The starting design is an antibody Fv with no reliably predicted position on its target, dihydrofolate reductase from Lachnospiraceae. All structures and binding effects here are a prediction model's plausible estimates, not measurements.

Target sequence: MNLIALVDKKWGIANKGRELVDIPEDKKLFREETYGKVVIMGRKTLEALPNQSALVGRKNIVLTRNKDYEAKDVCLCHSVEDVLEKVKNVDSKDVYVIGGGQIYKEFLPYCDTAHITKVDYSYEADTYISDFDKLKDWRITGQSDEHTYFDICYEFVRYERKGKADEMPE

Starting design: VH: EVKLEESGGGLVQPGGSMKLSCVASGFDFDYLIINWVRQSPEKGLEWVAEIASDDDDEVTYYAESVKGRFTISSDKSKRSVYLQMNNLRAEDTGIYFCSLKEAVYLYWGQGTLVTVSS VL: QAVVTQESALTTSPGETVTLTCRSSTGAVTEAKLPNWVQEKPDHLFTGLIGGARFRLPGVPARFSGSLIGDKAALTITGAQTDDEAIYFCALRYSDRWVFGGGTKLTVL

Modelled complex:
Amino acid sequence: MNLIALVDKKWGIANKGRELVDIPEDKKLFREETYGKVVIMGRKTLEALPNQSALVGRKNIVLTRNKDYEAKDVCLCHSVEDVLEKVKNVDSKDVYVIGGGQIYKEFLPYCDTAHITKVDYSYEADTYISDFDKLKDWRITGQSDEHTYFDICYEFVRYERKGKADEMPE
Amino acid sequence: EVKLEESGGGLVQPGGSMKLSCVASGFDFDYLIINWVRQSPEKGLEWVAEIASDDDDEVTYYAESVKGRFTISSDKSKRSVYLQMNNLRAEDTGIYFCSLKEAVYLYWGQGTLVTVSS
Amino acid sequence: QAVVTQESALTTSPGETVTLTCRSSTGAVTEAKLPNWVQEKPDHLFTGLIGGARFRLPGVPARFSGSLIGDKAALTITGAQTDDEAIYFCALRYSDRWVFGGGTKLTVL
């Protein structure tokens, strides 16, 4: 599976249910990466989307422990187990975990690729993901040049899980 | 490091009540999935109840054998999960374990003995 | 009602490879059933070994591995040691509940 997130210097992703910063080019990349794919999110992430509505052009899987929850145009799941069953026949490269913090934590073991937008600033945050620079079984496999949006510096970084790729001829 | 400590077990008469506690540390307590599992010679390991909670939602599940008699609850301020056991029966005798699901992993406490006997 | 079935007992020797299996009465064991392997030693000391079919818990020796083989979950001990003599339980998730197998008593002679 793929993980996709925007993080600050401290690997923060949100504060009080809101994203830390809105960068138009990051939103464009997010759409381009996930369009036509399966996306996995928590209930709070769905409710933070524009109009609290499912992402157009994607199969939206929403994980909530609330069995009475209702939402339009989503596949509701009530456990990690339910989600794994729903995606068992989907190619791993076509599945994206998009948040929030608990969803990233639950699905990180099943991820082999992470698409991280790294913002060069420290915001007030109450939700974090693992620092991929400190995860021993992950390595950087792609990194963009520095980008700017007004006074905000950021870059796109791809991480991949180490495995038999370290046995490749180089 | 994840640590789980059960307490509150002991001897109780049939029809009596008992409350078990599980104090948990070493993980983010805002999001927890904790199970009670009991072990007896007759039934081996038997799942009893689960509580899964986050900031806004809490759900509980119960084994059919304990529905209506047992209640699982949590107190995030005390980092604790409880099992209130009412109308106890002899078949409820066993060692009760608190088990934490952290991502794909299950962590186990030391267990607390409950004996239902007259 | 779902039943989880394990071998009741297996015997191996130090240095040998042994595989324990876990079967569901409802069909094939998939990752969605979250197969978990737990070791019991005296006196009722429970240690998680494998979660999510294949993920070894931190601190668990590398000789323990989990997999799906055919329609079953499997725990493989590569190079068994005398202190691996224990009871091994499989747990499977069925929607809103866990079901445990009867356990496999592993003897290492």

Binder residues are marked HC (heavy chain) or LC (light chain), and unmarked residues belong to the target. Numbering runs sequentially along each chain. Each step is compared with the parent sequence, the best design up to that point.

## Step 1

Problem: What do HC V104I in CDR-H3 and LC E31Y in CDR-L1 do?

Solution: Together they are predicted to weaken binding. Both add bulk and one removes a negative charge, but neither design docks convincingly, so contacts cannot explain the loss. The starting design remains the parent sequence.

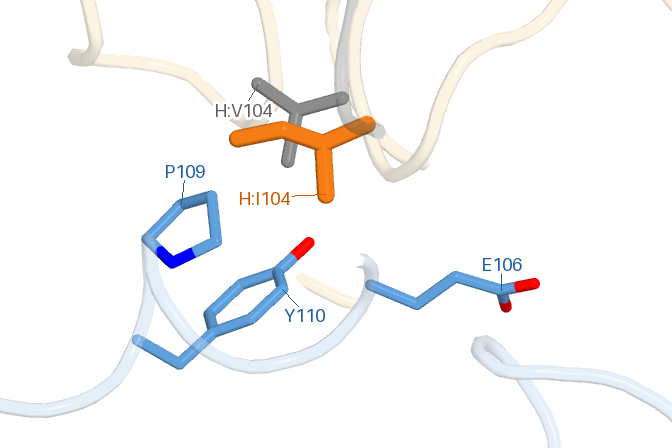
HC V104I near target E106, P109 and Y110, with the old side chain gray, the new one orange and target residues blue. Each close-up shows one of several predicted models, with close polar atoms joined by dashes; only those that persist from model to model count as bonds in the text.

## Step 2

Problem: How does HC Y31N/D55G with LC E31I/L57V, spread over four loops, fare?

Solution: The set is predicted to be damaging and is dropped. It removes an aromatic ring and two acids, and the binder's placement stays too uncertain to blame any one replacement.

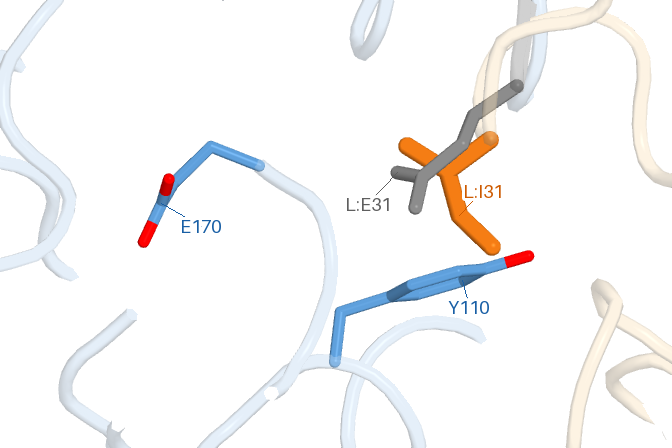
LC E31I near target Y110 and E170.

## Step 3

Problem: What happens when CDR-H2 takes HC A52W/V59E?

Solution: Affinity is expected to fall, so the pair is left behind. The loop gains a large ring and a negative charge, but there is still no dependable interface from which to read a cause.

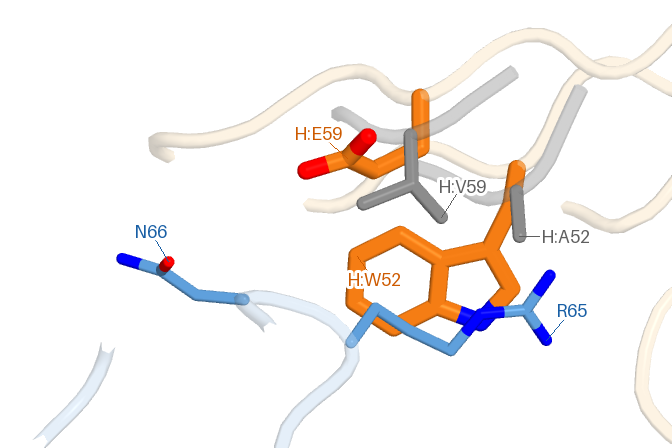
HC A52W/V59E beside target R65 and N66.

## Step 4

Problem: What follows from HC D55S/D57W in CDR-H2 with LC T30N/F55L in CDR-L1 and CDR-L2?

Solution: Predicted binding weakens, and the parent sequence stands. Two HC acids give way to a hydroxyl and an indole, while the LC loses a ring. With docking unresolved, the reason is unknown.

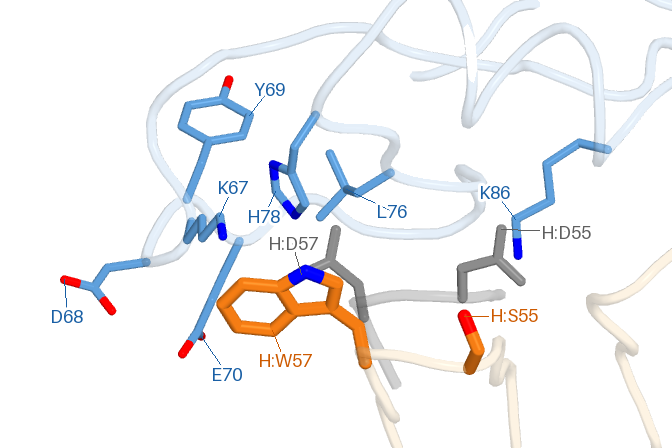
HC D55S/D57W near target K67, D68 and H78, with the old binder laid onto the new pose.

## Step 5

Problem: What is the effect of HC A103M in CDR-H3 with LC E31I in CDR-L1?

Solution: The pair is predicted to be advantageous and is carried forward. The binder now takes a defined position, with HC M103 lying against K105, P109 and M168, and LC I31 against Y110. Nonpolar side chains plausibly suit these proline and tyrosine rings. Neither replacement earns sole credit, and LC E31I also appears in the discarded set of step 2.

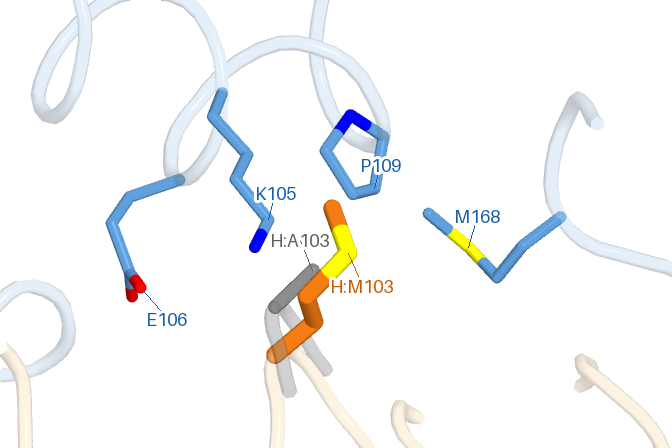
HC A103M among target K105, E106, P109 and M168.

## Step 6

Problem: How does LC F55H in CDR-L2 behave?

Solution: It is predicted to be severely damaging and is not kept. LC F55 rests against P109, D166, E167 and M168, and with the smaller, more polar histidine the binder loses its defined position. This parent sequence may depend on that broad contact.

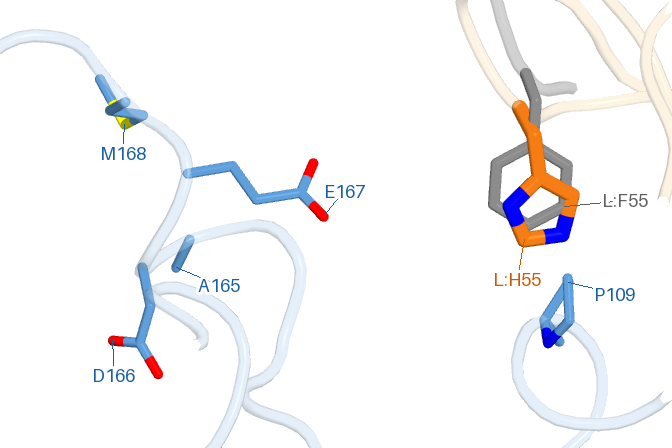
LC F55H near target P109, D166, E167 and M168.

## Step 7

Problem: What about HC Y31E in CDR-H1 with LC L34G/F55H in CDR-L1 and CDR-L2?

Solution: The modelled interface improves, and all three enter the parent sequence. HC E31 meets Q102 as the tyrosine does, LC G34 gives up most of the leucine's contact with E81, and LC H55 retains P109 and M168.

Elsewhere, HC E58 and HC V59 gain backbone-to-backbone hydrogen bonds with R65, and HC V104 reaches Y110. HC M103 leaves M168, and LC R54 loses its K164 packing and its hydrogen bond to the A165 backbone. The firmer hold on R65 may explain why histidine is acceptable in this company.

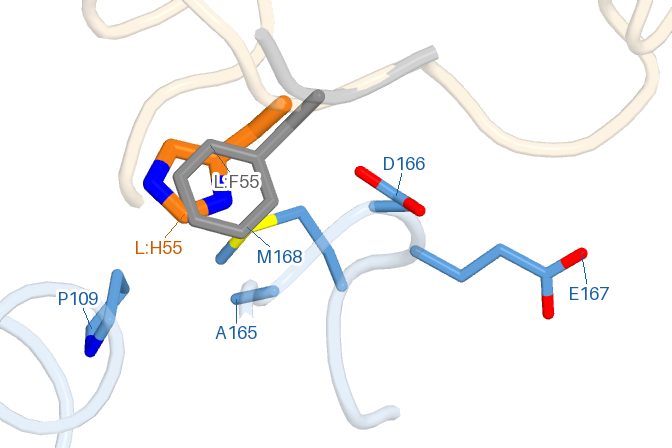
LC F55H beside target P109, A165 and M168.

## Step 8

Problem: What comes of HC E31S/D54W/D57T, in CDR-H1 and CDR-H2, plus LC G52F in CDR-L2?

Solution: They are expected to reduce affinity sharply and are discarded. In the parent sequence, HC E31 touches Q102, HC D54 touches R65, LC G52 grazes Y110, and HC D57 forms a salt bridge with R43 and a hydrogen bond with N66. The variant has no clear placement, perhaps because it strips acids from a basic patch while adding two bulky rings.

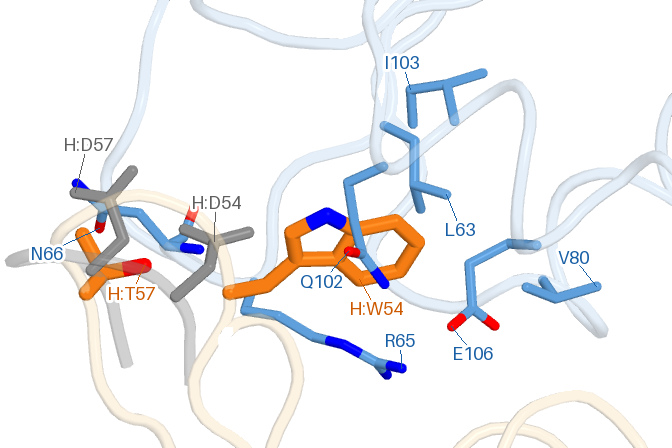
HC D54W/D57T near target R65, N66 and Q102.

## Step 9

Problem: Does LC R54K in CDR-L2 matter?

Solution: It is predicted to be tolerated, with about the same result, and the parent sequence stays. The arginine only brushes K164 and D166, and lysine makes no lasting contact, so little seems to be at stake.

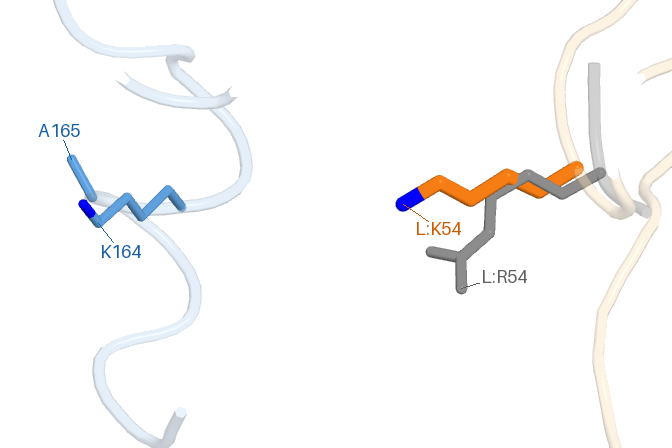
LC R54K near target K164 and A165.

## Step 10

Problem: How does CDR-H2 respond to HC S53D?

Solution: The modelled interface deteriorates greatly, so serine stays. Serine skims R65, and aspartate only skims R65 and Q102, forming no salt bridge. The binder shifts: HC D54 gains bonds to R43 and T64, but HC D55 loses its K44 salt bridge and HC D57 its packing with R65 and N66. Another charge here may disturb an already acidic loop.

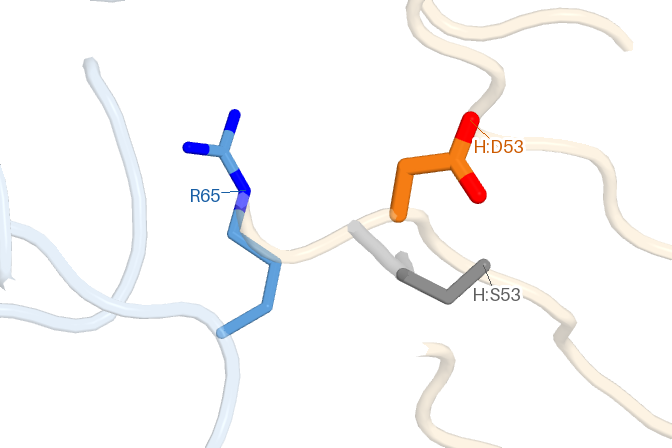
HC S53D beside target R65.

## Step 11

Problem: What does HC E102S do in CDR-H3?

Solution: Predicted binding is essentially unchanged, and glutamate is retained. Its salt bridge with K105 disappears, and serine finds no steady partner. That ion pair may be worth little, as is common when water competes for the charges.

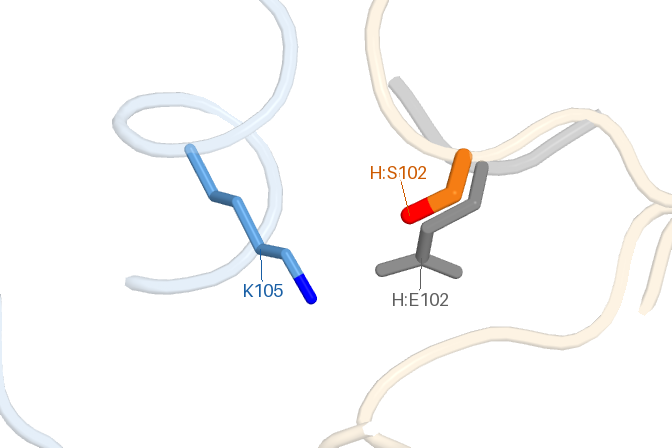
HC E102S beside target K105.

## Step 12

Problem: What results from HC V59D in CDR-H2?

Solution: It is predicted to weaken binding and is set aside. Valine lies against R65 and K67 and bonds to the R65 backbone. Aspartate gains a salt bridge with K67, but both it and HC E58 lack the backbone bonds to R65. That pairing appears to matter more than the added attraction.

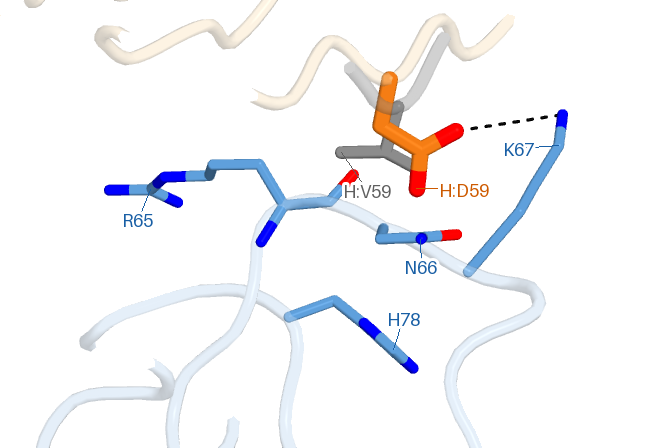
HC V59D near target R65, N66 and K67.

## Step 13

Problem: How does HC E31Y/V59Y with LC G34K/R56K, in each chain's first two CDRs, turn out?

Solution: A large loss of affinity is expected, and none is kept. Docking becomes uncertain. Of the old residues, HC E31 meets Q102 and the two LC positions make only glancing contacts, whereas HC V59 pairs with R65. A ring there could be disruptive, though the cause is not isolated.

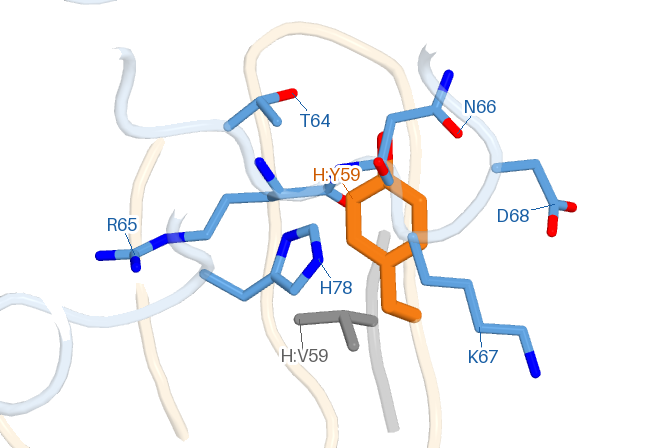
HC V59Y near target R65, N66 and K67, with the variant laid onto the earlier design's pose.

## Step 14

Problem: What happens with HC L32F/I33E/V104A, in CDR-H1 and CDR-H3, and LC L57A in CDR-L2?

Solution: The set is predicted to strengthen binding and joins the parent sequence. Where HC I33 hardly reaches R65, glutamate forms a salt bridge, despite the like charge of nearby E81. HC A104 keeps P109 but lets go of Y110, and HC E102 settles against K105. HC 32 and LC 57 make no steady contact before or after. The new bridge is a plausible contributor, but is not tested alone.

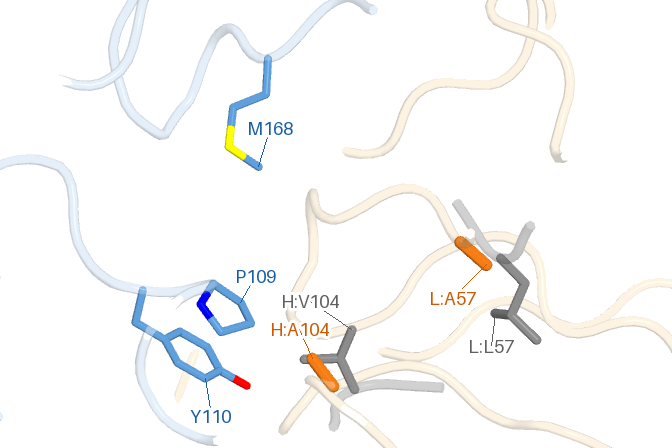
HC V104A and LC L57A near target P109, Y110 and M168.

## Step 15

Problem: What do HC E33P in CDR-H1 and LC G34Y/S95A in CDR-L1 and CDR-L3 bring?

Solution: They are predicted to be highly damaging and are dropped. No trustworthy placement remains. Proline removes the R65 salt bridge and restricts the backbone, tyrosine may crowd E81 where glycine scarcely touches it, and alanine removes a hydroxyl near S79 and D82. Any of these could contribute.

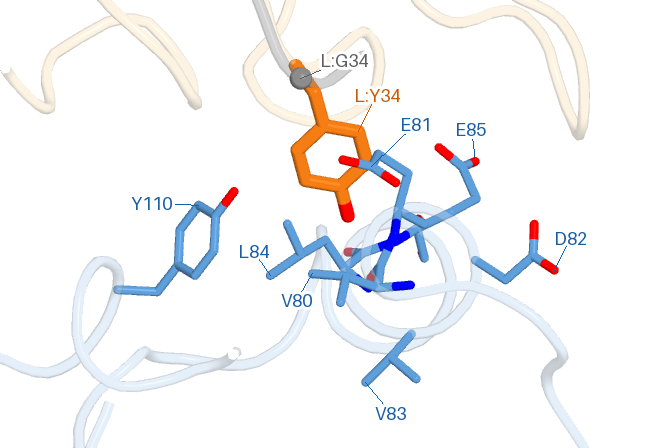
LC G34Y near target E81, L84 and E85, with the variant laid onto the earlier design's pose.

## Step 16

Problem: How do HC D55Q/V59W in CDR-H2 and LC R56Y in CDR-L2 perform?

Solution: Modelled binding is far weaker, and the parent sequence holds. Docking is again unresolved. LC R56 has no steady contact to lose, while glutamine removes the charge that pairs HC D55 with K44. Tryptophan may fit poorly where HC V59 meets R65 and K67, although these effects cannot be separated.

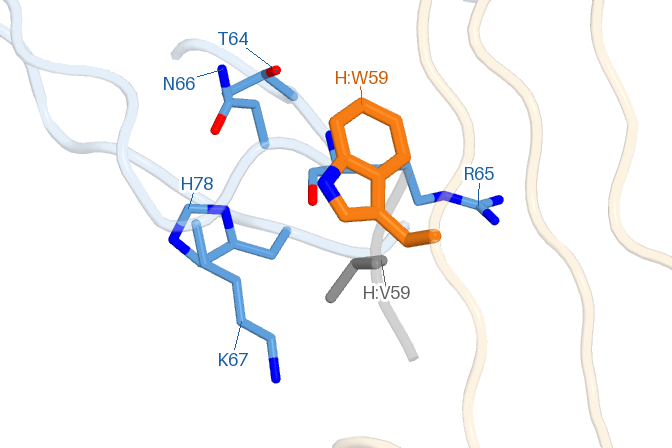
HC V59W near target R65, K67 and H78.

## Step 17

Problem: What does HC D55G in CDR-H2 do on its own?

Solution: It is expected to enhance affinity and is kept. Glycine gives up the aspartate's salt bridge and packing with K44, and HC D57 comes away from R65. In exchange, HC D54 and HC D56 form salt bridges with R43, and HC D54 gains a backbone hydrogen bond with K44. Glycine's flexibility probably lets its acidic neighbours sit more favorably.

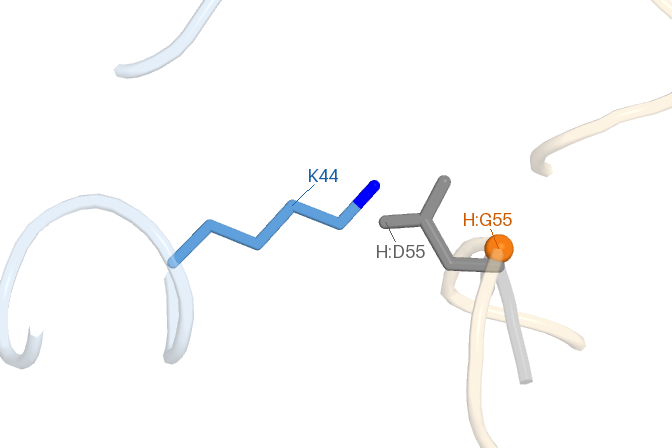
HC D55G beside target K44.

## What the target wants

The best design comes from step 17 and is predicted to bind far better than the start, with a confidently modelled interface. It carries HC Y31E/L32F/I33E/D55G/A103M/V104A and LC E31I/L34G/F55H/L57A.

Final design: VH: EVKLEESGGGLVQPGGSMKLSCVASGFDFDEFEINWVRQSPEKGLEWVAEIASDGDDEVTYYAESVKGRFTISSDKSKRSVYLQMNNLRAEDTGIYFCSLKEMAYLYWGQGTLVTVSS VL: QAVVTQESALTTSPGETVTLTCRSSTGAVTIAKGPNWVQEKPDHLFTGLIGGARHRAPGVPARFSGSLIGDKAALTITGAQTDDEAIYFCALRYSDRWVFGGGTKLTVL

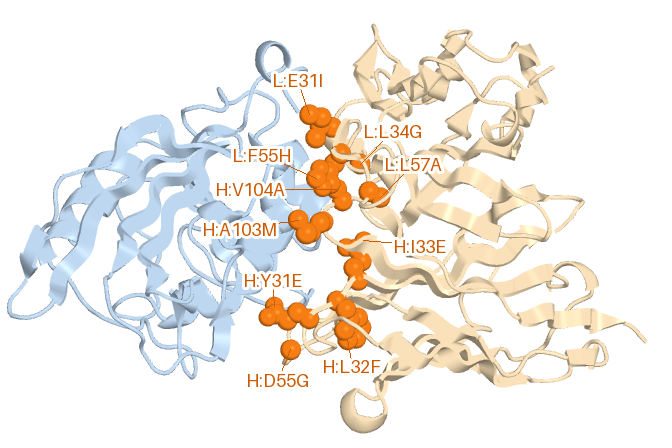
The final complex, with the target pale blue, the binder pale orange and side chains that differ from the start as orange spheres.

The predictions favor well-placed acids facing the target's basic patch: HC E33 for R65, and HC D54 and HC D56 for R43, with a flexible glycine between the latter two. They also favor compact, branched valine at HC 59, whose backbone pairs with R65.

On the helices, they favor mostly nonpolar contacts: HC M103 on K105, HC A104 and LC H55 on P109, LC I31 on Y110, and LC A32 on L84 and E85. E81 is met by a salt bridge from HC K101 and by packing from LC R93 and LC W98.

The predictions argue against aspartate at HC 53 or HC 59. Less certainly, since the evidence comes from combined replacements, they disfavor large rings at HC 59, bulky lysine or tyrosine at LC 34, and removing several interface acids at once. Context matters too, as LC F55H is predicted to be damaging alone yet belongs to an advantageous combination.